# Nanobody substitutions against ribosomal protein bS20

Target, bacterial small ribosomal subunit protein bS20: MPNLKSAERRMRKAEKRRRRNRHYKSTMKTFIKKVKNATTREEAEAALKKVYSILDKLVVKGIIHKNRAASYKSKLAQFVNSLPSSSTSQS

Starting nanobody (VHH): EVQLVESGGGLVQPGGSLTLSCAASGFTSDIFNAAWYRQAPGKKRELVAYIILEDGTFYMKSVKGRFTISRDNAKNSVYLQMNSLRAEDTAVYYCAAEDDDDNPEYWGQGTLVTVSS

This is the structural model for those sequences.
């Protein structure tokens, strides 16, 4: 049953990743929410700075690869760059 | 070996709806993160919607409330439900996804969405 042994290995690997990802997801979700809810670029940049710090720590700890961290940074930066630079006017 | 294949694009009238699908094959693990991008002619590719893990969804302001990203790990698939479509939504839509290994993000070939009367 070679496929059964392969399936067991993939299931164990997936479960380990899910546990690590749940912890990581909770931390990231908080700061992603702050970026998501920001109405000005300045507010979003402050939250993004915290996300960068968390991502860098996760890379150092070996929890995520630098490629994954770079992907997150790129996507969130694109959102932040789309926000207005000033908050002196409404929407 | 690893492939993302978009489908569901086409011609639709303003106010109409489309569902884009993105099927992943060859992944050795579940889809970890996924995103939809779009690129209109002469414009830079822009992020439209982004999903992290299971429940972290994120939408650009221009599509919030109209588009919904979702994921079905049992099918290794990602979806973009597009409602209340406008002419400005006309673009080639690309699926991008990350596995839970150390691989760079994978990209699909794109599917064209045209919103026109």
């Amino acid at each position: 049953m070679p496929n059964l042994k392969s399936a067991e290995r993939r299931m164990r690997k997936a479960e380990k990743r899910r546990r690590r990802n749940r912890h990581y997801k909770s931390t990231m979700k908080t700061f992603i929410k702050k970026v998501k809810n920001a109405t000005t670029r300045e507010e979003a940049e402050a939250a993004l700075k915290k996300v960068y710090s968390i991502l860098d720590k996760l890379v150092v700890k070996g929890i995520i690869h630098k490629n994954r961290a770079a992907s997150y940074k790129s996507k969130l930066a694109q959102f932040v760059n789309s926000l207005p630079s000033s908050s002196t006017s409404q929407s | 070996e690893v492939q993302l294949v978009e489908s569901g694009g086409g011609l639709v009238q303003p106010g109409g709806s489309l569902t884009l699908s993105c099927a992943a094959s060859g992944f050795t693990s579940d889809i970890f993160n996924a995103a939809w991008y779009r690129q209109a002619p002469g414009k830079k590719r822009e992020l439209v919607a982004y999903i992290i893990l299971e429940d972290g969804t994120f939408y650009m302001k221009s599509v919030k409330g109209r588009f919904t990203i979702s994921r079905d790990n049992a099918k290794n698939s990602v979806y973009l439900q597009m409602n209340s479509l406008r002419a400005e939504d006309t673009a080639v839509y690309y699926c991008a996804a990350e596995d839970d290994d150390d691989n760079p993000e994978y990209w699909g070939q794109g599917t064209l969405v045209t919103v026109s009367s």

The site is a helical surface where target Ile32, Tyr72, Leu76 and Phe79 lie among basic residues, including Lys29, Lys36, Arg68 and Lys75. Numbering runs sequentially along each chain and follows no antibody scheme. All structures and outcomes here come from computation, and none is measured. Each mutant is built on, and compared with, the baseline: the best design so far.

## CDR1 and the end of CDR3

N33I replaces the binder's CDR1 Asn33, which rests against target Tyr72 and hydrogen-bonds to it. Predicted affinity declines from the baseline, and the substitution is dropped. The mutant cannot be placed reliably on the target. Isoleucine has no side-chain group for hydrogen bonding, so losing the polar link is a plausible cause.

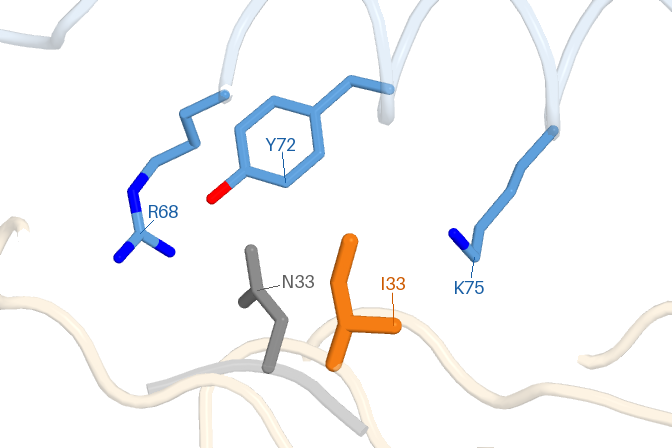
N33I near target Arg68, Tyr72 and Lys75, with the old side chain in gray, the new one in orange and target residues in blue. Each close-up shows one of several predicted models, with close polar atoms joined by dashes; the text goes by what most predictions agree on, which may be fewer bonds.

S29D+A35W changes CDR1 Ser29, which has no consistent target contact, and Ala35, which grazes target Lys75. Modelled with the target, this mutant is seemingly a much weaker binder and is set aside. No dependable binding arrangement emerges. Tryptophan may be too large for alanine's space, but the two effects cannot be separated.

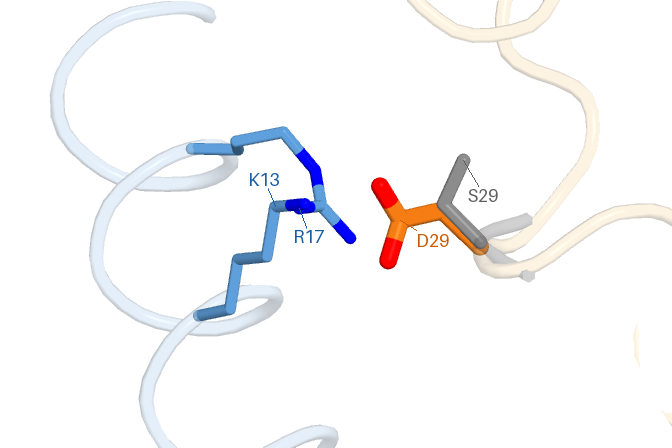
S29D laid onto the baseline's pose, with target Lys13 and Arg17.

P104L alters CDR3 Pro104, which only brushes target Asn67. The binder is predicted to bind about as before, so proline stays. Leucine finds no lasting partner, suggesting that this position contributes little to the interface.

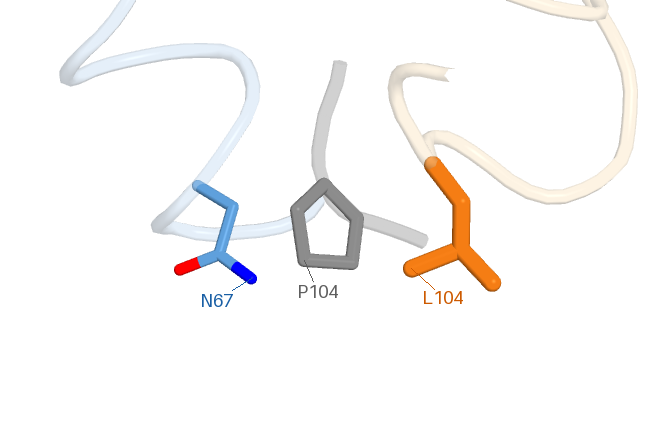
P104L beside target Asn67.

## CDR2 and CDR3 along the helices

G56I+N103D replaces CDR2 Gly56, which makes no regular contact, and CDR3 Asn103, which skims target Asn67. With both in place, the binder is predicted to outperform the baseline by a wide margin, and it becomes the new baseline.

Binder Ile56 now lies against target Lys29, Ile32 and Lys33, while binder Asp103 just reaches target Arg68. Binder Leu53 gains a backbone hydrogen bond to target Lys29, and binder Glu98 loses its hydrogen bond to target Ser71. Lysine has a long hydrocarbon stem beneath its charge, so two lysines and an isoleucine can cradle a nonpolar side chain. That packing is a plausible source of the gain, although neither substitution is tested alone.

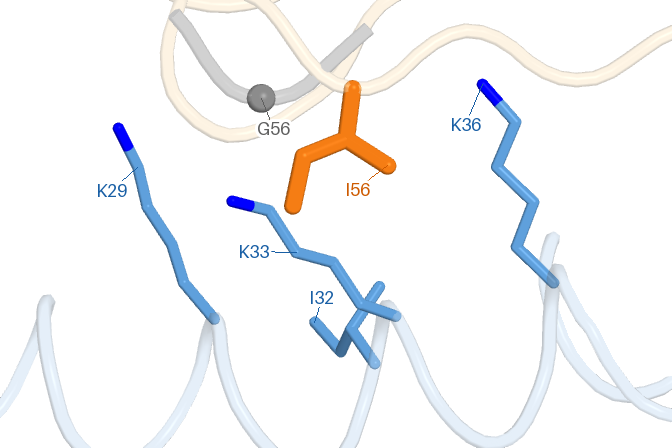
G56I among target Lys29, Ile32, Lys33 and Lys36.

Y50F removes the hydroxyl from CDR2 Tyr50, which leans on target Lys75 and hydrogen-bonds to its backbone. Predicted affinity improves over the baseline, and Y50F is carried forward with G56I+N103D. The new ring keeps target Lys75 and also meets Leu76 and Phe79. It probably settles better into this nonpolar patch without the hydroxyl, more than repaying the lost bond.

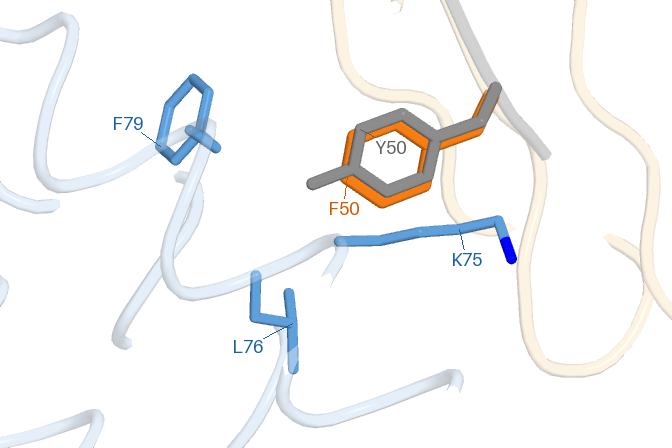
Y50F with target Lys75, Leu76 and Phe79.

## Polar contacts with Arg68, Lys75 and Lys36 of the target

D99W replaces CDR3 Asp99, which has a backbone hydrogen bond with target Arg68. In the modelled complex, the mutant appears to be a far weaker binder, and it is discarded. Tryptophan hardly reaches that arginine, and the binder shifts. Binder Asn33 loses its hydrogen bond to target Tyr72, while binder Met60 and Glu98 lose their packing against target Gln78 and Arg68, respectively. The bulky ring probably cannot be accommodated in the original arrangement.

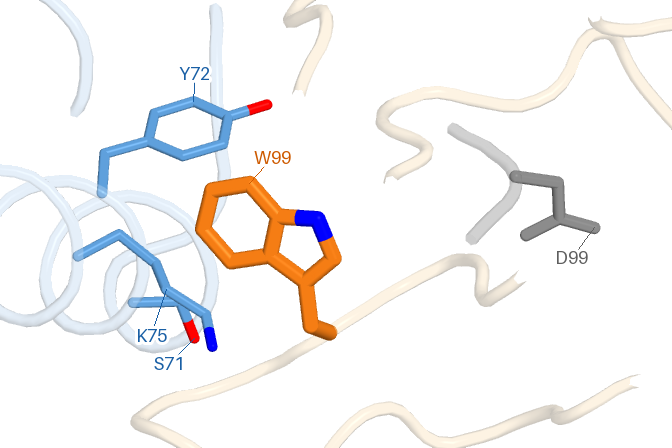
D99W with target Ser71, Tyr72 and Lys75, the baseline binder laid onto the mutant's pose.

E105K reverses the charge of CDR3 Glu105, which forms a salt bridge with target Lys75. The binder is expected to bind about as readily as before, and the baseline stands. The new lysine sits near target Lys75, placing two positive charges together. The contacts do not explain why this is tolerated, though flexible, solvated charges often contribute less than their proximity suggests.

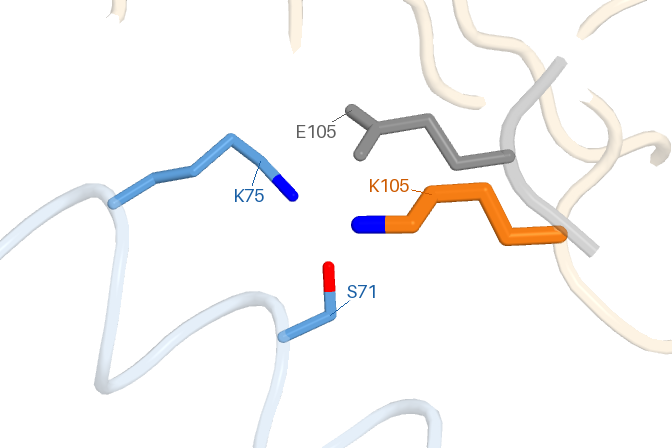
E105K near target Ser71 and Lys75.

T57E changes CDR2 Thr57, which hydrogen-bonds to target Lys36 through both backbone and side chain. With T57E in place, the binder roughly matches the baseline in predicted binding, so threonine is retained. Glutamate keeps only the backbone bond and forms no salt bridge. Threonine's side-chain bond therefore seems dispensable.

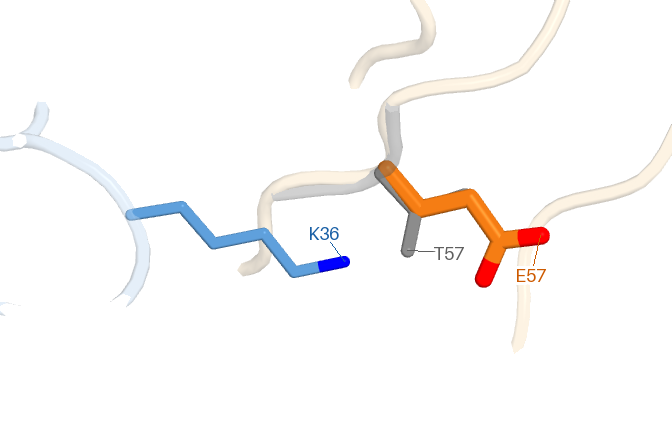
T57E beside target Lys36.

## The CDR2 face

F50Y+I56P changes binder Phe50, which contacts target Lys75, Leu76 and Phe79, and binder Ile56, which contacts target Lys29, Ile32 and Lys33. Computed affinity falls steeply from the baseline, and neither substitution is kept. The mutant's placement is too uncertain for its contacts to be read. Tyrosine reverses an earlier gain and proline may distort the loop, but this pair alone cannot apportion the loss.

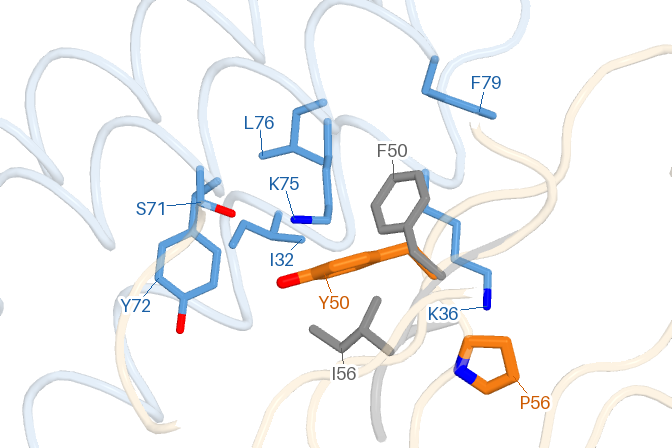
F50Y+I56P laid onto the baseline's pose, with target residues including Ile32, Lys75, Leu76 and Phe79.

T57F+F58Y replaces binder Thr57, the partner of target Lys36, and binder Phe58, which nestles among target Ile32, Lys36, Leu76 and Phe79. As modelled, the mutant looks a much weaker binder, leaving the baseline unchanged.

The binder moves, so that its Tyr58 lies against target Gln78 and Ser82 and its Phe57 only grazes target Phe79. Binder Asp55 and Ile56 pick up new contacts, but binder Leu47, Phe50 and Ile52 lose target Lys75, Leu76 and Ile32, respectively. A hydroxyl in a nonpolar pocket, an extra ring next door, or both could drive the displacement.

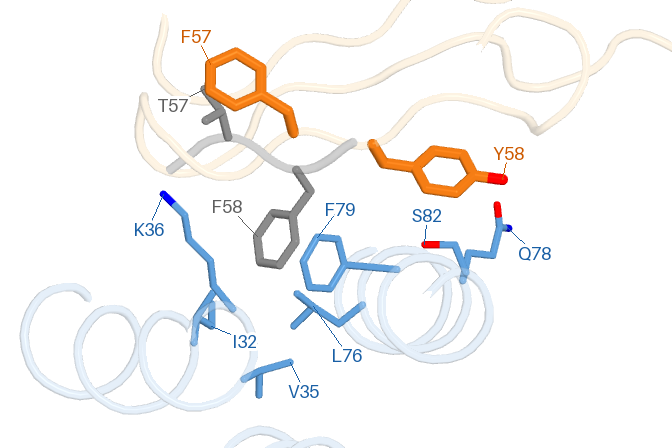
T57F+F58Y with target residues including Ile32, Lys36, Gln78, Phe79 and Ser82.

I56P alone replaces the binder isoleucine that rests on target Lys29, Ile32 and Lys33. The binder is now predicted to bind far less readily, and isoleucine stays. Proline makes no sustained contact, and the binder repositions. New contacts form elsewhere, but binder Phe50 and Ile52 both leave target Leu76, and the latter also leaves target Tyr72. Proline here is thus enough for a large predicted loss without F50Y, probably because it both removes packing and constrains the backbone.

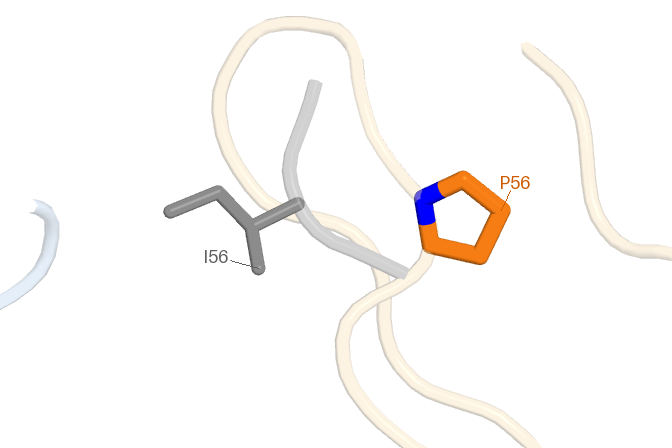
I56P, with the baseline binder laid onto the mutant's pose.

## CDR3 beside target Arg68

D99S returns to binder Asp99 and its backbone hydrogen bond with target Arg68. With serine in place, predicted binding is about level with the baseline, which keeps aspartate. Serine has no persistent target contact. Neither the bond nor the negative charge seems essential, which supports bulk as the trouble with tryptophan.

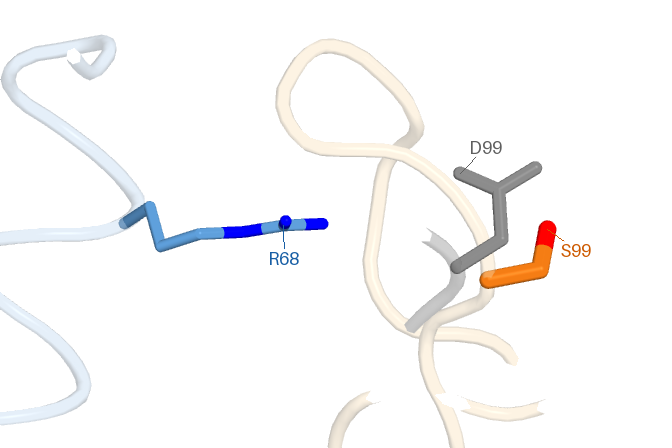
D99S beside target Arg68.

## Around target Ile32, Tyr72 and Leu76

I56F puts an aromatic ring in place of binder Ile56, the neighbour of target Lys29, Ile32 and Lys33. The affinity prediction is a decline from the baseline, so the mutant is dropped. Phenylalanine touches the same residues, and the contacts alone do not explain the loss. A large, flat ring may fit between the lysine stems less well than a compact, branched side chain.

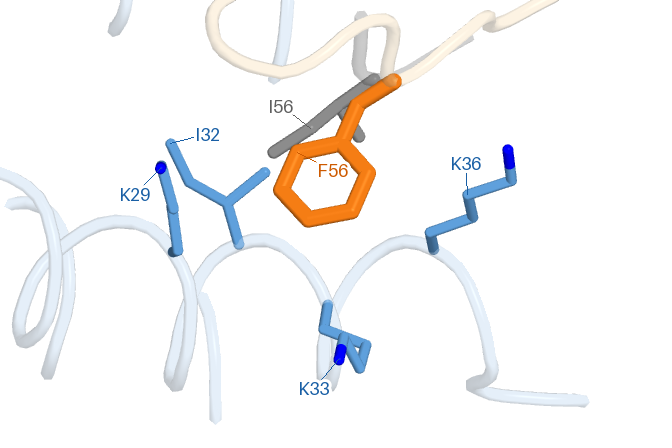
I56F among target Lys29, Ile32, Lys33 and Lys36.

N33D+I56V changes binder Asn33, which touches and hydrogen-bonds to target Tyr72, and shortens binder Ile56, set against target Lys29, Ile32 and Lys33. Modelled in complex, the mutant is seemingly no different as a binder and is not adopted.

Aspartate preserves both interactions with target Tyr72 and adds a salt bridge to target Arg68. Valine keeps the two lysines but loses target Ile32. Binder Leu53 gains a backbone hydrogen bond to target Tyr72, while binder Glu98 stops packing against target Arg68. Both substitutions may be mild, or a gain may offset a loss.

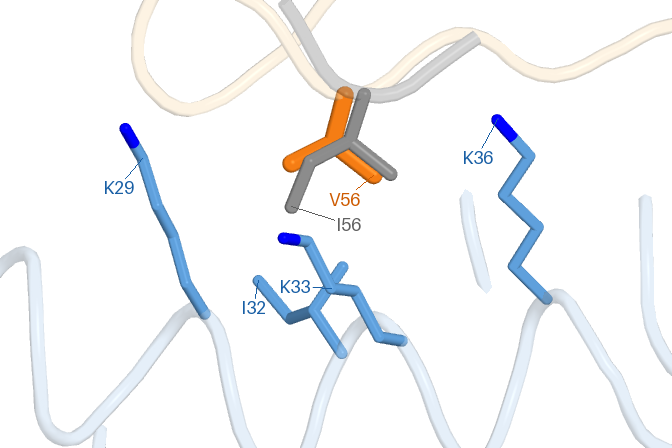
I56V with target Lys29, Ile32, Lys33 and Lys36.

I52M replaces CDR2 Ile52, which spans target Ile32, Tyr72 and Leu76. The binder is computed to bind much as before, and isoleucine remains. Methionine keeps those partners and also reaches target Lys75. Either nonpolar side chain apparently fills the space adequately, with no evident benefit from the extra reach.

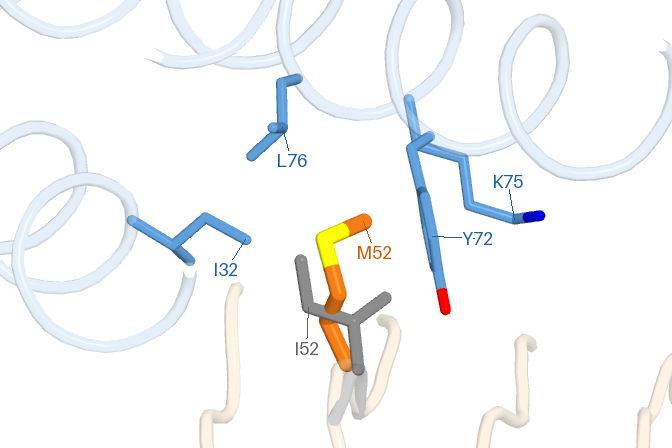
I52M with target Ile32, Tyr72, Lys75 and Leu76.

F50P removes the binder ring that lies across target Lys75, Leu76 and Phe79. With proline in place, the binder is predicted to fall far short of the baseline, so phenylalanine stays. Proline retains only target Lys75. Binder Phe32 gains contact with target Arg68, but binder Ile52, Leu53 and Glu98 lose packing against target Leu76, Ile32 and Arg68, respectively. The missing ring and a strained backbone probably loosen the surrounding interface.

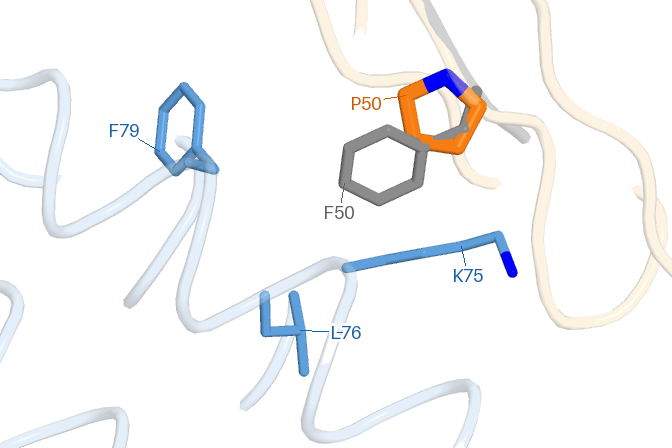
F50P with target Lys75, Leu76 and Phe79.

T57S trims a methyl group from binder Thr57, whose backbone and side chain both bond to target Lys36. Predicted affinity shows no real departure from the baseline, which is retained. Like glutamate, serine keeps just the backbone bond, while binder Asp100 gains a backbone hydrogen bond to target Asn21. Again, threonine's side-chain bond appears to add little.

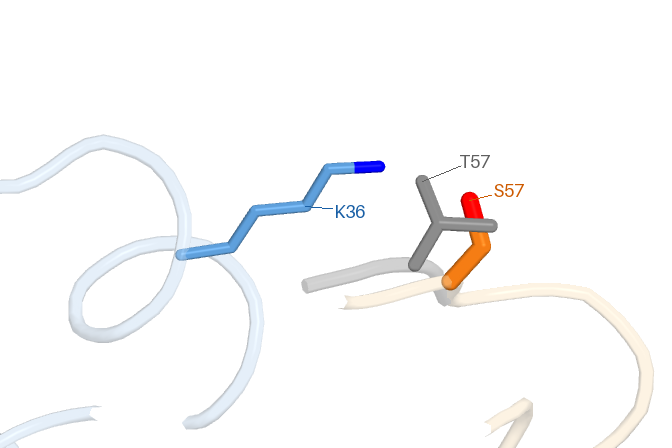
T57S beside target Lys36.

## The whole interface

The best design carries Y50F+G56I+N103D. It is predicted to bind far better than the starting nanobody, with moderate confidence in the modelled interface.

Final sequence: EVQLVESGGGLVQPGGSLTLSCAASGFTSDIFNAAWYRQAPGKKRELVAFIILEDITFYMKSVKGRFTISRDNAKNSVYLQMNSLRAEDTAVYYCAAEDDDDDPEYWGQGTLVTVSS

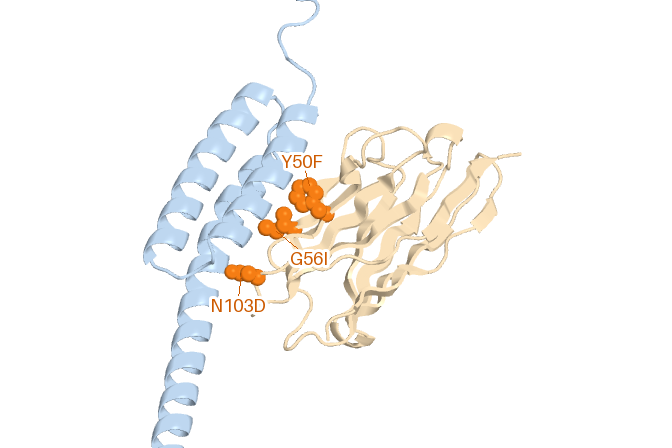
The final complex, with the target in pale blue, the binder in pale orange and the Y50F, G56I and N103D side chains as orange spheres.

Although the site is rich in positive charge, the predictions favor well-fitted nonpolar packing from CDR2. They prefer phenylalanine at binder position 50, against target Lys75, Leu76 and Phe79. At position 56 they favor a branched aliphatic residue facing target Lys29, Ile32 and Lys33: isoleucine, with valine tolerated alongside N33D. Binder Ile52, Leu53 and Phe58 complete this surface, flanked by framework Leu47 and Met60, and methionine serves about equally at 52. Position 33 appears to suit a small polar side chain that can hydrogen-bond to target Tyr72.

The polar contacts at binder positions 57, 99 and 105 allow more freedom, as does position 104, but no substitution tried there improves predicted binding. The predictions argue against proline at 50 or 56, phenylalanine at 56, isoleucine at 33 and tryptophan at 99. They also disfavor S29D+A35W and T57F+F58Y as pairs, without showing which member is responsible.